# Mutating a nanobody against a Burkholderiaceae DUF3168 protein

Target, a DUF3168 domain-containing protein: MPSVEGIVHGALKALADGRVYPDLAKTRAAVPYIVYQAVGGIDETTLSGADQLQNTRMQITVWAADRATASSLMQQIRNAMTAEPVRAVPIGAPVSEYEDDTKLYGSRLDFSVWWRP

Starting nanobody, numbered sequentially rather than by an antibody scheme: QWQLVESGGGLVQAGGSLRLSCTASGFTFPPYMEGWYRQTAGNEREWVAFILSNGRLFYADSVKGRFTISRDNAKNTVYLQMNSLKPEDTAVYYCATAVEINGRLKVYWGQGTPVTVSS

Backbone model:
């Protein structure tokens, strides 16, 4: 049964040696890894109709041991998400993050994903 | 202040054609989505066709093969070419545009243009 999470996972699964996780990485996940999370979308009133078309805002974050790796993997994420079959639209530009507790470099970008159940 | 201005509605015989236009003005950012909705008496508004900023097109199943959405960037205008019209296509047609404002998508609507298809 298709889901937006499944669609996104399928697009990203070849990246980061398959370390692609919904919501949170597993404890002690090896780096680099990718996390994705649905964080909104265009509401149902705008999309009501016979075809059940959905829009989801998908937030995707990469975590890596250095900035260069995080940035490179984010570019690969952008390429994968904007290509077939997903053809999502990026929202804005990547945002850099740093997590002091883990000493990891992050890069985060949201995508507008159009899909059907 | 930006506006959506619709035109092209009217009365047409079944099997006929109409072309709807929607011109945006006062617009400062490219939209994420532009398209058309319709509403019949006593029913909810439903989407008909739209075009995304990346060129991806969507059509409701009831209009596939008969309706074509297109954009003329020079005129900042979106068109809906409606061919092989049927009485069930009778509705008020609304232009809609979705734009990103402060990280949120907001939808703006036209005032609507009535289309009547007689049998």
């Amino acid at each position: 049964m298709p889901s937006v999470e499944g669609i996104v996972h399928g697009a990203l699964k070849a990246l980061a040696d398959g370390r692609v996780y919904p919501d949170l990485a597993k404890t002690r996940a090896a780096v680099p890894y990718i996390v994705y999370q649905a964080v909104g979308g265009i509401d149902e009133t705008t999309l009501s109709g016979a075809d059940q078309l959905q829009n989801t805002r998908m937030q995707i974050t990469v975590w890596a041991a250095d900035r260069a790796t995080a940035s490179s993997l984010m570019q690969q994420i952008r390429n994968a998400m904007t290509a077939e079959p997903v053809r999502a639209v990026p929202i804005g530009a990547p945002v850099s993050e740093y997590e002091d507790d883990t000493k990891l470099y992050g890069s985060r970008l949201d995508f507008s994903v159009w899909w059907r159940p | 202040q930006w506006q959506l201005v619709e035109s092209g509605g009217g009365l047409v015989q079944a099997g006929g054609s109409l072309r709807l236009s929607c011109t945006a003005s006062g617009f400062t950012f490219p939209p994420y989505m532009e398209g058309w909705y319709r509403q019949t008496a006593g029913n909810e508004r439903e989407w008909v066709a739209f075009i995304l900023s990346n060129g991806r097109l969507f059509y409701a199943d009831s209009v596939k093969g008969r309706f074509t959405i297109s954009r003329d960037n020079a005129k900042n205008t979106v068109y809906l070419q409606m061919n092989s019209l049927k009485p069930e296509d009778t509705a008020v047609y609304y232009c809609a545009t979705a734009v990103e404002i402060n990280g949120r998508l907001k939808v703006y609507w036209g005032q609507g243009t009535p289309v009547t298809v007689s049998s």

All structures and binding effects described here are computed, and none has been measured.

## CDR2 and CDR3 near target V89 and T46

Step 1 makes S53->V in the binder's CDR2, where the serine only grazes target V89. Given this mutation, the model expects better binding than for the starting design. The valine packs against target V89, so the gain probably comes from giving that nonpolar side chain a nonpolar partner. S53->V is carried forward, and this design becomes the reference, the best so far, on which new mutations are made.

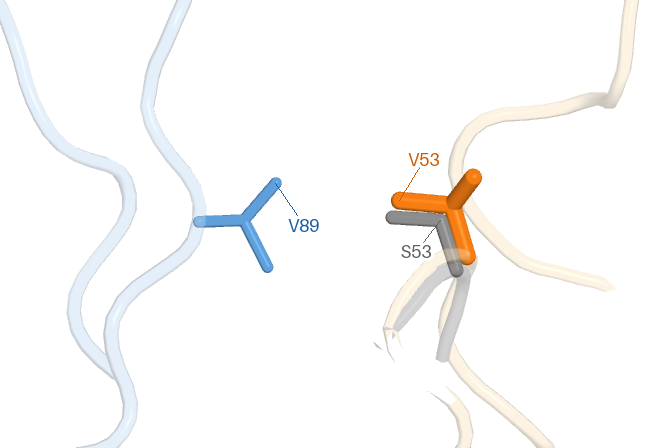
Binder S53->V beside target V89, with the old side chain in gray, the new one in orange and the target in blue. Dashes in these pictures mark polar contacts in a single prediction; the description keeps to bonds found in a majority of the models.

Step 2 makes V107->K in CDR3, replacing a valine in faint contact with target T46. Carrying this mutation, the binder is predicted to attach far less firmly. The model cannot place the variant reliably on the target. Losing so light a contact hardly explains the drop, though a long, charged side chain may fit poorly among its present neighbors. The reference is unchanged.

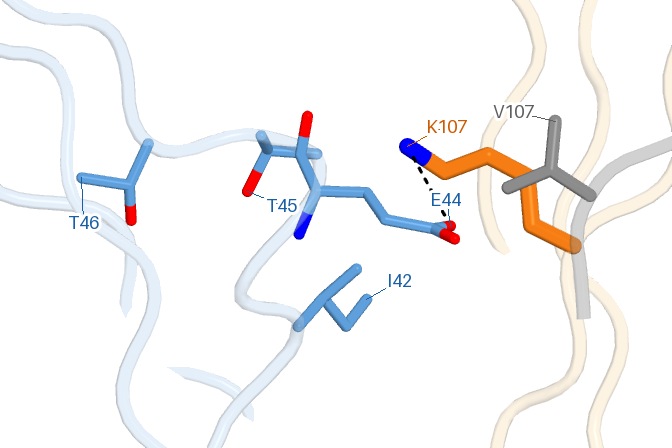
Binder V107->K with target I42, E44, T45 and T46.

## Around target W114, I91 and R57

Step 3 makes L52->M in CDR2, where the leucine rests against target W114. The predicted effect on affinity is strongly detrimental, and no dependable bound structure emerges. Methionine is also hydrophobic, but it is longer, unbranched and more flexible, which suggests that shape matters beside the tryptophan ring. The binder keeps L52.

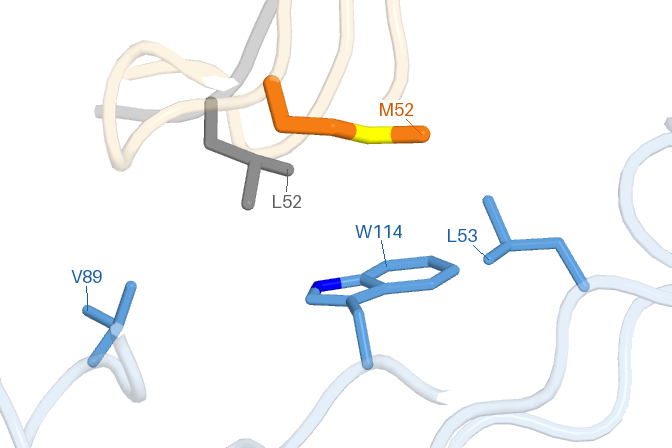
Binder L52->M with target L53, V89 and W114.

Step 4 makes F50->N in CDR2, at a ring that touches target L53 and W114. Relative to the reference, the mutation is expected to be very harmful to binding. The variant's position on the target is uncertain. A small polar amide presumably cannot fill the space of a phenyl ring in these hydrophobic surroundings, and the mutation is dropped.

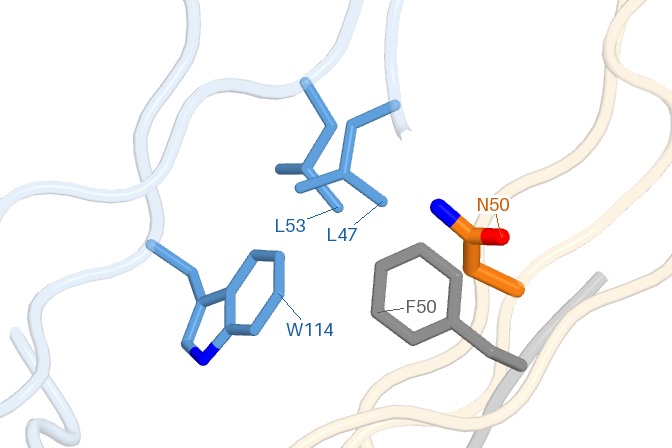
Binder F50->N with target L47, L53 and W114.

Step 5 combines M33->L in CDR1 with A98->I and E100->D in CDR3. Binder M33 lies against target W114 and binder E100 against target I91, while the alanine has no lasting target contact. In this model, the trio appears to leave the binder much worse at binding, with no trustworthy arrangement of the complex. Reshaping the methionine or shortening the glutamate could cost packing, but no single mutation can be blamed. The set is not adopted.

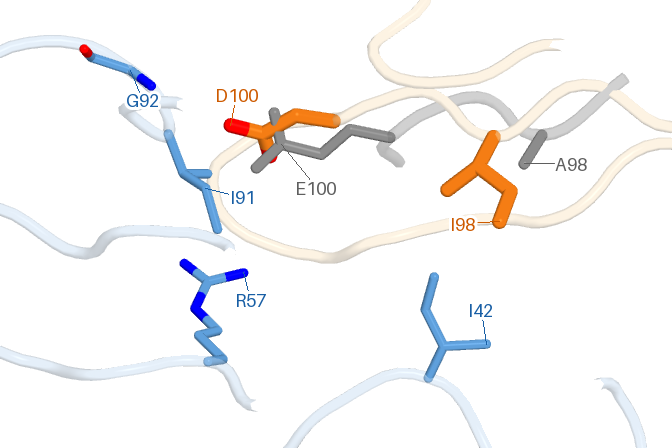
Binder E100->D and A98->I with target I42, R57, I91 and G92.

Step 6 makes F58->W in CDR2, where the phenylalanine meets target L53 and W114. Given the tryptophan, the model expects greatly diminished binding and cannot settle on a bound geometry. The side chain is still aromatic, so the extra bulk of its fused rings is a plausible cause. The binder keeps F58.

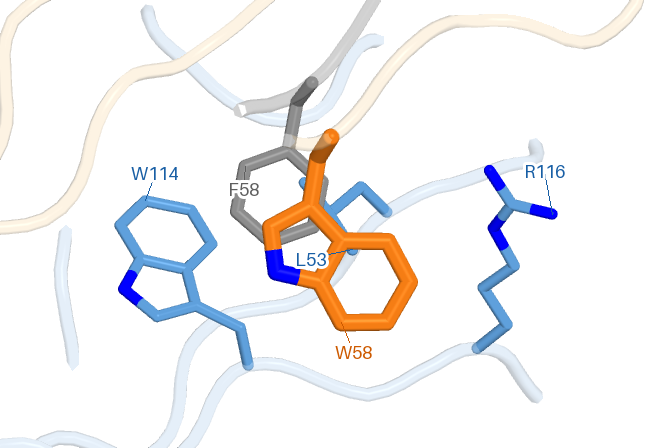
Binder F58->W with target L53, W114 and R116.

Step 7 makes R104->Y in CDR3, replacing an arginine that brushes target R57. With this mutation, the binder is predicted to attach about as firmly as before. The tyrosine likewise only skims target R57. Elsewhere, binder Y32 gains a hydrogen bond to target W114, and binder F50 loses its packing on target L53 and W114. These shifts may offset each other, and removing a positive charge near the target's arginine brings no evident net benefit. The reference stands.

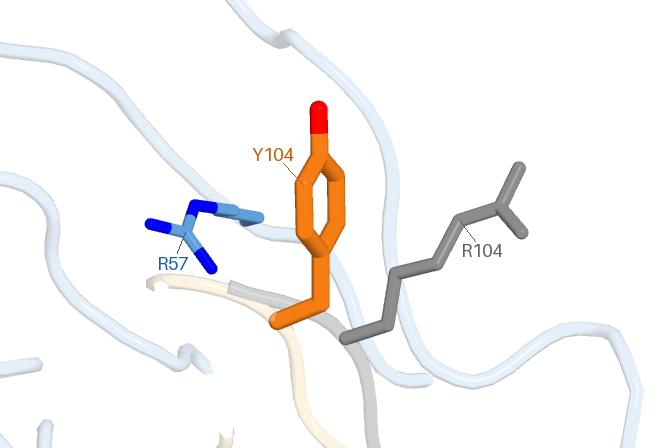
Binder R104->Y beside target R57.

## The target loop from V86 to I91 and its neighbors

Step 8 makes N54->Y in CDR2. The asparagine hydrogen-bonds to the backbone of target R87 and leans on target V89. The computed effect on affinity is severely detrimental, and the complex is too uncertain to show new contacts. Tyrosine probably cannot reproduce the short reach from amide to backbone, and its ring may crowd the loop. The asparagine stays.

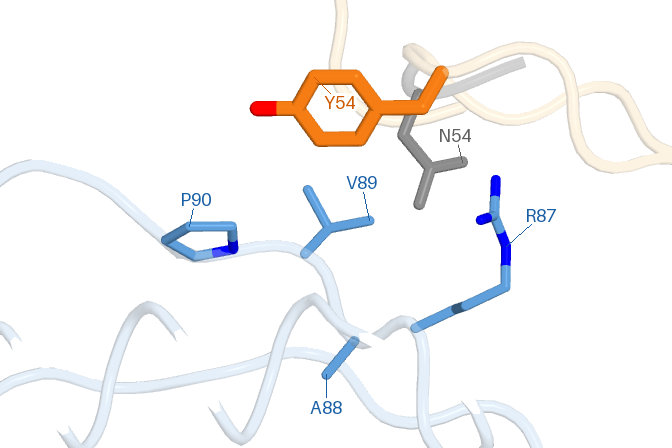
Binder N54->Y with target R87, A88, V89 and P90.

Step 9 changes one residue in each CDR: Y32->V, L52->I and L105->M. Binder Y32 packs against target V89 and I91, binder L52 against target W114, and binder L105 against target I42. Compared with the reference, the combination is predicted to be highly unfavorable for binding. It yields no reliable placement. All three replacements are hydrophobic, so altered shape is a reasonable suspect, although their effects cannot be separated. None is kept.

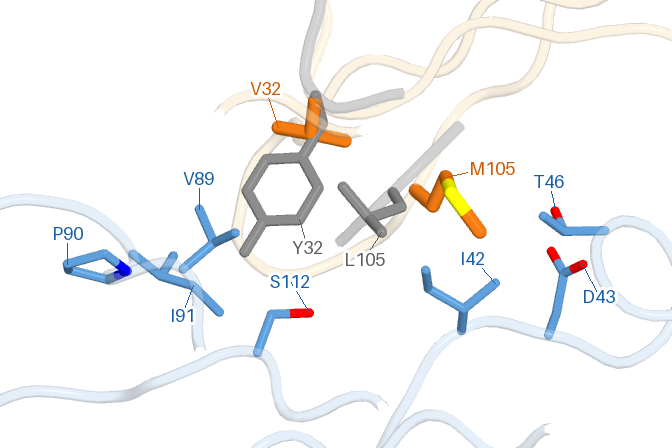
Binder L105->M and Y32->V, laid onto the earlier design's pose, with target residues including I42, V89, I91 and S112.

Step 10 makes R56->W in CDR2. The arginine hydrogen-bonds to the backbone of target V86 and lies along target R87, despite their shared positive charge. In this model, the mutation appears to make binding much worse, and the bound orientation is unresolved. The backbone hydrogen bond may be worth more than relief from charge repulsion, or the indole may be too bulky here. The reference retains R56.

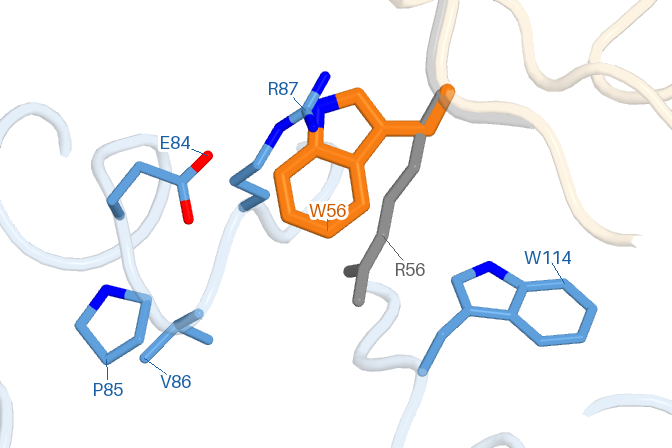
Binder R56->W, laid onto the earlier design's pose, with target E84, P85, V86, R87 and W114.

## CDR2 across target L53, V89 and W114

Step 11 makes F50->Y, adding a hydroxyl to the binder ring that contacts target L53 and W114. Given this addition, the model expects sharply reduced binding. There is no credible complex to inspect, but the hydroxyl may lack either room or a hydrogen-bond partner. Aromatic character alone seems insufficient, and the phenylalanine stays.

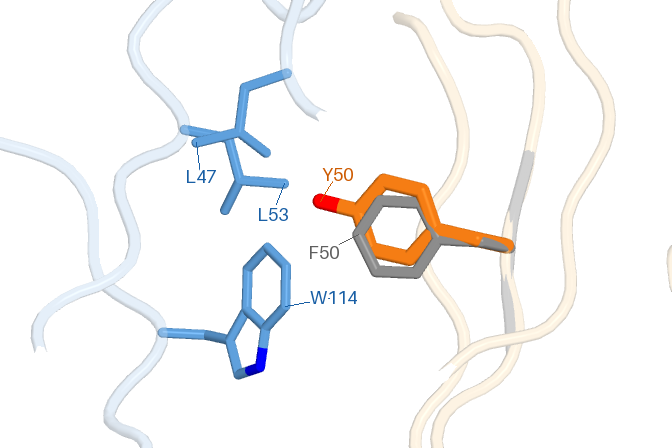
Binder F50->Y, laid onto the earlier design's pose, with target L47, L53 and W114.

Step 12 makes L52->T at the binder leucine that packs against target W114. Carrying threonine, the binder is expected to hold the target far more weakly, and its placement is unreliable. A shorter, partly polar side chain probably covers the tryptophan poorly. Together with the methionine result, this points to a need for leucine's particular size and shape. The mutation is discarded.

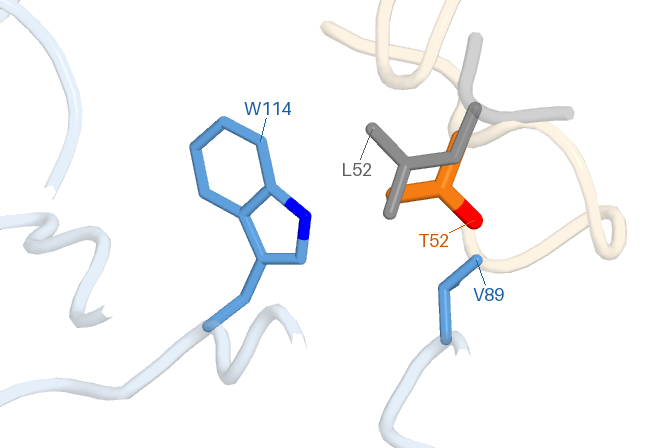
Binder L52->T with target V89 and W114.

Step 13 makes N54->P at the binder asparagine that bonds to the backbone of target R87 and touches target V89. The modelled effect on affinity is a large loss, with no well-defined binding mode. Like tyrosine, proline removes the side-chain amide, which may be the common cause. It could also distort CDR2 by restricting its backbone. The reference is unchanged.

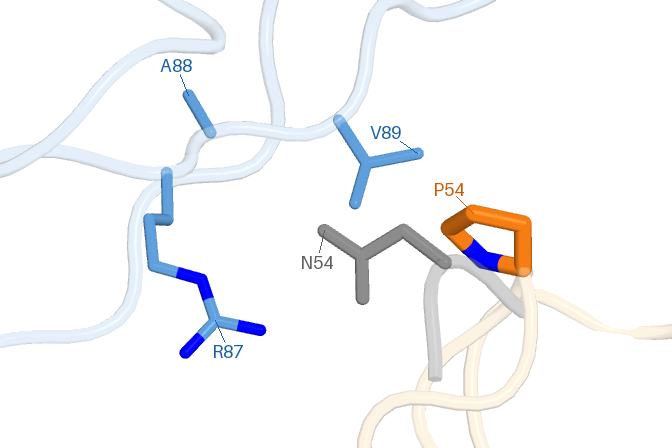
Binder N54->P with target R87, A88 and V89.

Step 14 makes F50->R, again at the binder ring next to target L53 and W114. Relative to the reference, this is predicted to damage binding badly, and the model finds no convincing fit. An amide, a phenol and a charged side chain have now all fared poorly here, suggesting that the site prefers nonpolar bulk. The binder keeps F50.

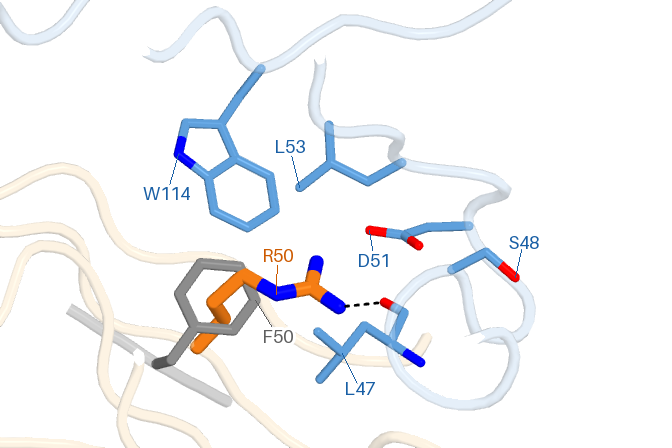
Binder F50->R with target L47, S48, D51, L53 and W114.

## Around target I42

Step 15 combines F29->S in CDR1 with A98->I and V107->K in CDR3. Binder F29 and A98 have no persistent target contact, and binder V107 only just reaches target T46. In this model, the combination appears to leave the binder better at binding. The new isoleucine packs against target I42, while neither the serine nor the lysine holds a steady contact. All three mutations enter the reference.

The added hydrophobic packing is a plausible reason, but no variant isolates it. V107->K alone is strongly unfavorable in step 2, as is the set containing A98->I in step 5, so the accompanying residues appear to matter.

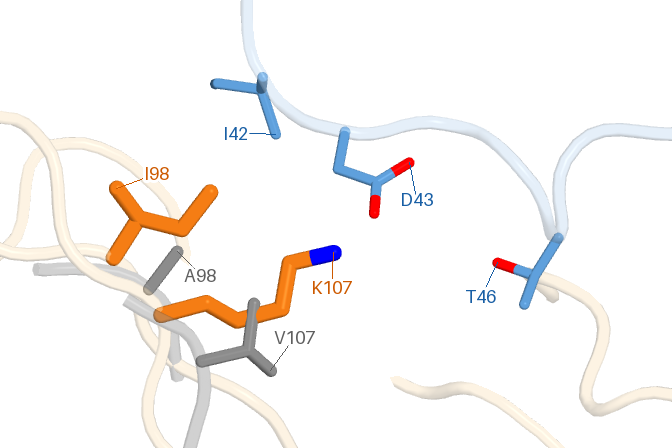
Binder V107->K and A98->I with target I42, D43 and T46.

Step 16 makes L105->Y in CDR3, where the leucine now touches both target I42 and I91. Given this mutation, the model expects diminished binding. The tyrosine keeps the contact with target I42 but loses target I91, and binder I98 also comes away from target I42. The larger, flat ring probably disturbs a cluster of aliphatic side chains that leucine fits well. The binder keeps L105.

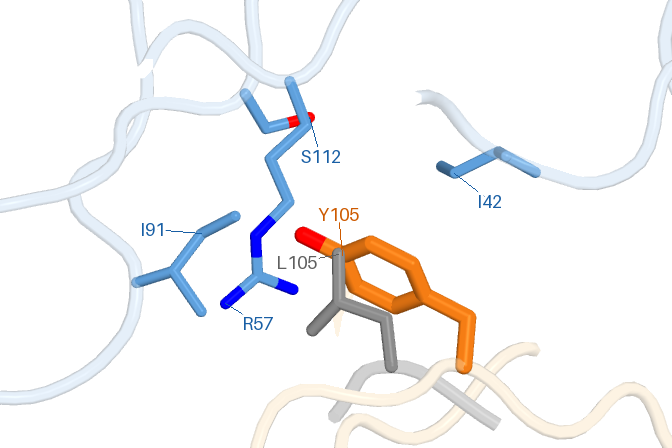
Binder L105->Y with target I42, R57, I91 and S112.

## CDR2 and CDR1 along target R87, V89 and I91

Step 17 repeats R56->W on the updated reference, where the arginine still bonds to the backbone of target V86 and sits against the like-charged target R87. Carrying the tryptophan, the binder is again predicted to attach far less firmly.

This time the contacts can be read. The tryptophan hydrogen-bonds to the backbone of target T82 and packs against target A83, E84 and R87. Binder L52 gains contact with target V89, and binder F58 with target R87. Meanwhile, binder N54 moves its hydrogen bond from the backbone of target R87 to that of target A88 and leaves target V89. The new contacts apparently do not make up for disturbing the original hold on this loop, and the arginine stays.

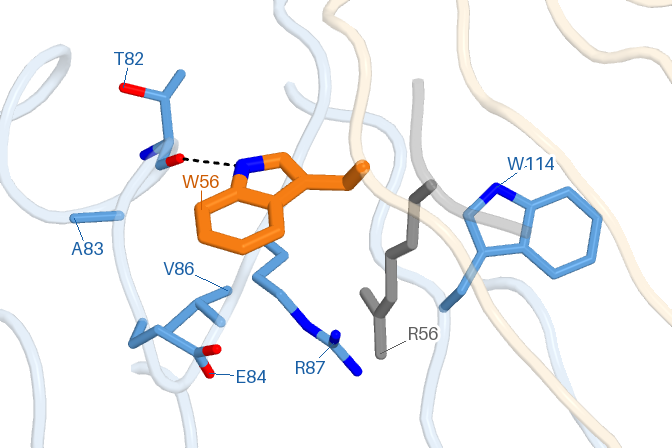
Binder R56->W with target T82, A83, E84, V86, R87 and W114.

Step 18 makes Y32->F in CDR1, where the tyrosine currently packs only against target V89. The predicted effect on affinity is beneficial. The phenylalanine reaches target V89, I91 and S112, and target E44 gains both a hydrogen bond from binder Y37 and a salt bridge with binder K107. Removing the hydroxyl may let the ring settle closer to this largely nonpolar patch, with a small shift of the binder allowing the polar contacts. Y32->F is carried forward.

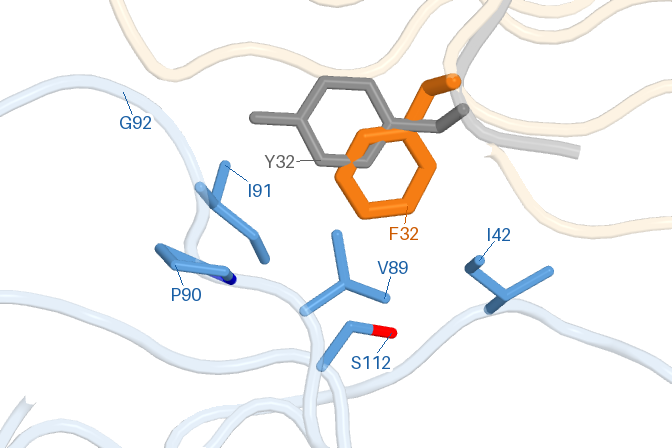
Binder Y32->F with target I42, V89, P90, I91, G92 and S112.

## The whole interface

The best design overall comes from step 18 and carries F29->S, Y32->F, S53->V, A98->I and V107->K. It is predicted to bind far better than the starting nanobody, and its interface is modelled with confidence.

Final sequence: QWQLVESGGGLVQAGGSLRLSCTASGFTSPPFMEGWYRQTAGNEREWVAFILVNGRLFYADSVKGRFTISRDNAKNTVYLQMNSLKPEDTAVYYCATIVEINGRLKKYWGQGTPVTVSS

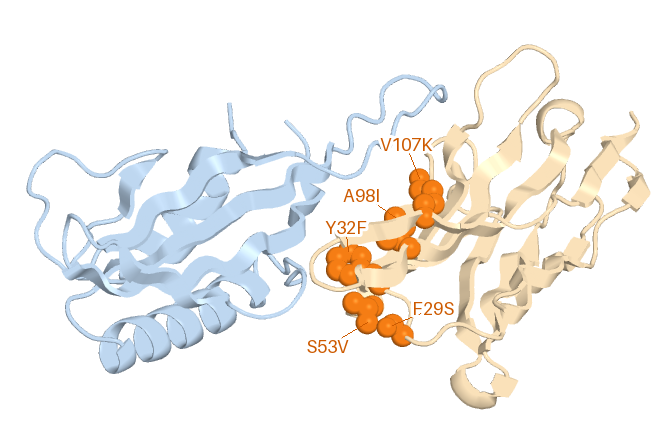
The whole final complex, with the target in pale blue, the binder in pale orange and the side chains that differ from the start as orange spheres.

The predictions favor closely fitted nonpolar side chains over two parts of this target. Around target W114 and L53, these are binder M33, W47, L52 and F58. Phenylalanine is also preferred at binder position 50, although it is not among the final contacts and may partly serve to support its neighbors. Across target V89, I91 and I42, the favored binder residues are phenylalanine at 32, valine at 53 and leucine at 105, with isoleucine at 98 supported only as part of a combination.

Among the polar contacts, the predictions favor keeping binder N54, which bonds to the backbone of target R87, and binder R56, despite the like charge beside it. The final model also has the backbone of binder G103 bonded to target R57, and binder Y37 and K107 paired with target E44, though that lysine is unfavorable when introduced alone.

The predictions argue against polar or charged groups at binder position 50, larger rings at 54, 56, 58 and 105, proline at 54, and even a seemingly mild replacement of the leucine at 52. They favor modest changes that add nonpolar packing around target V89 and I91 while preserving the fit on target W114 and the R87 loop.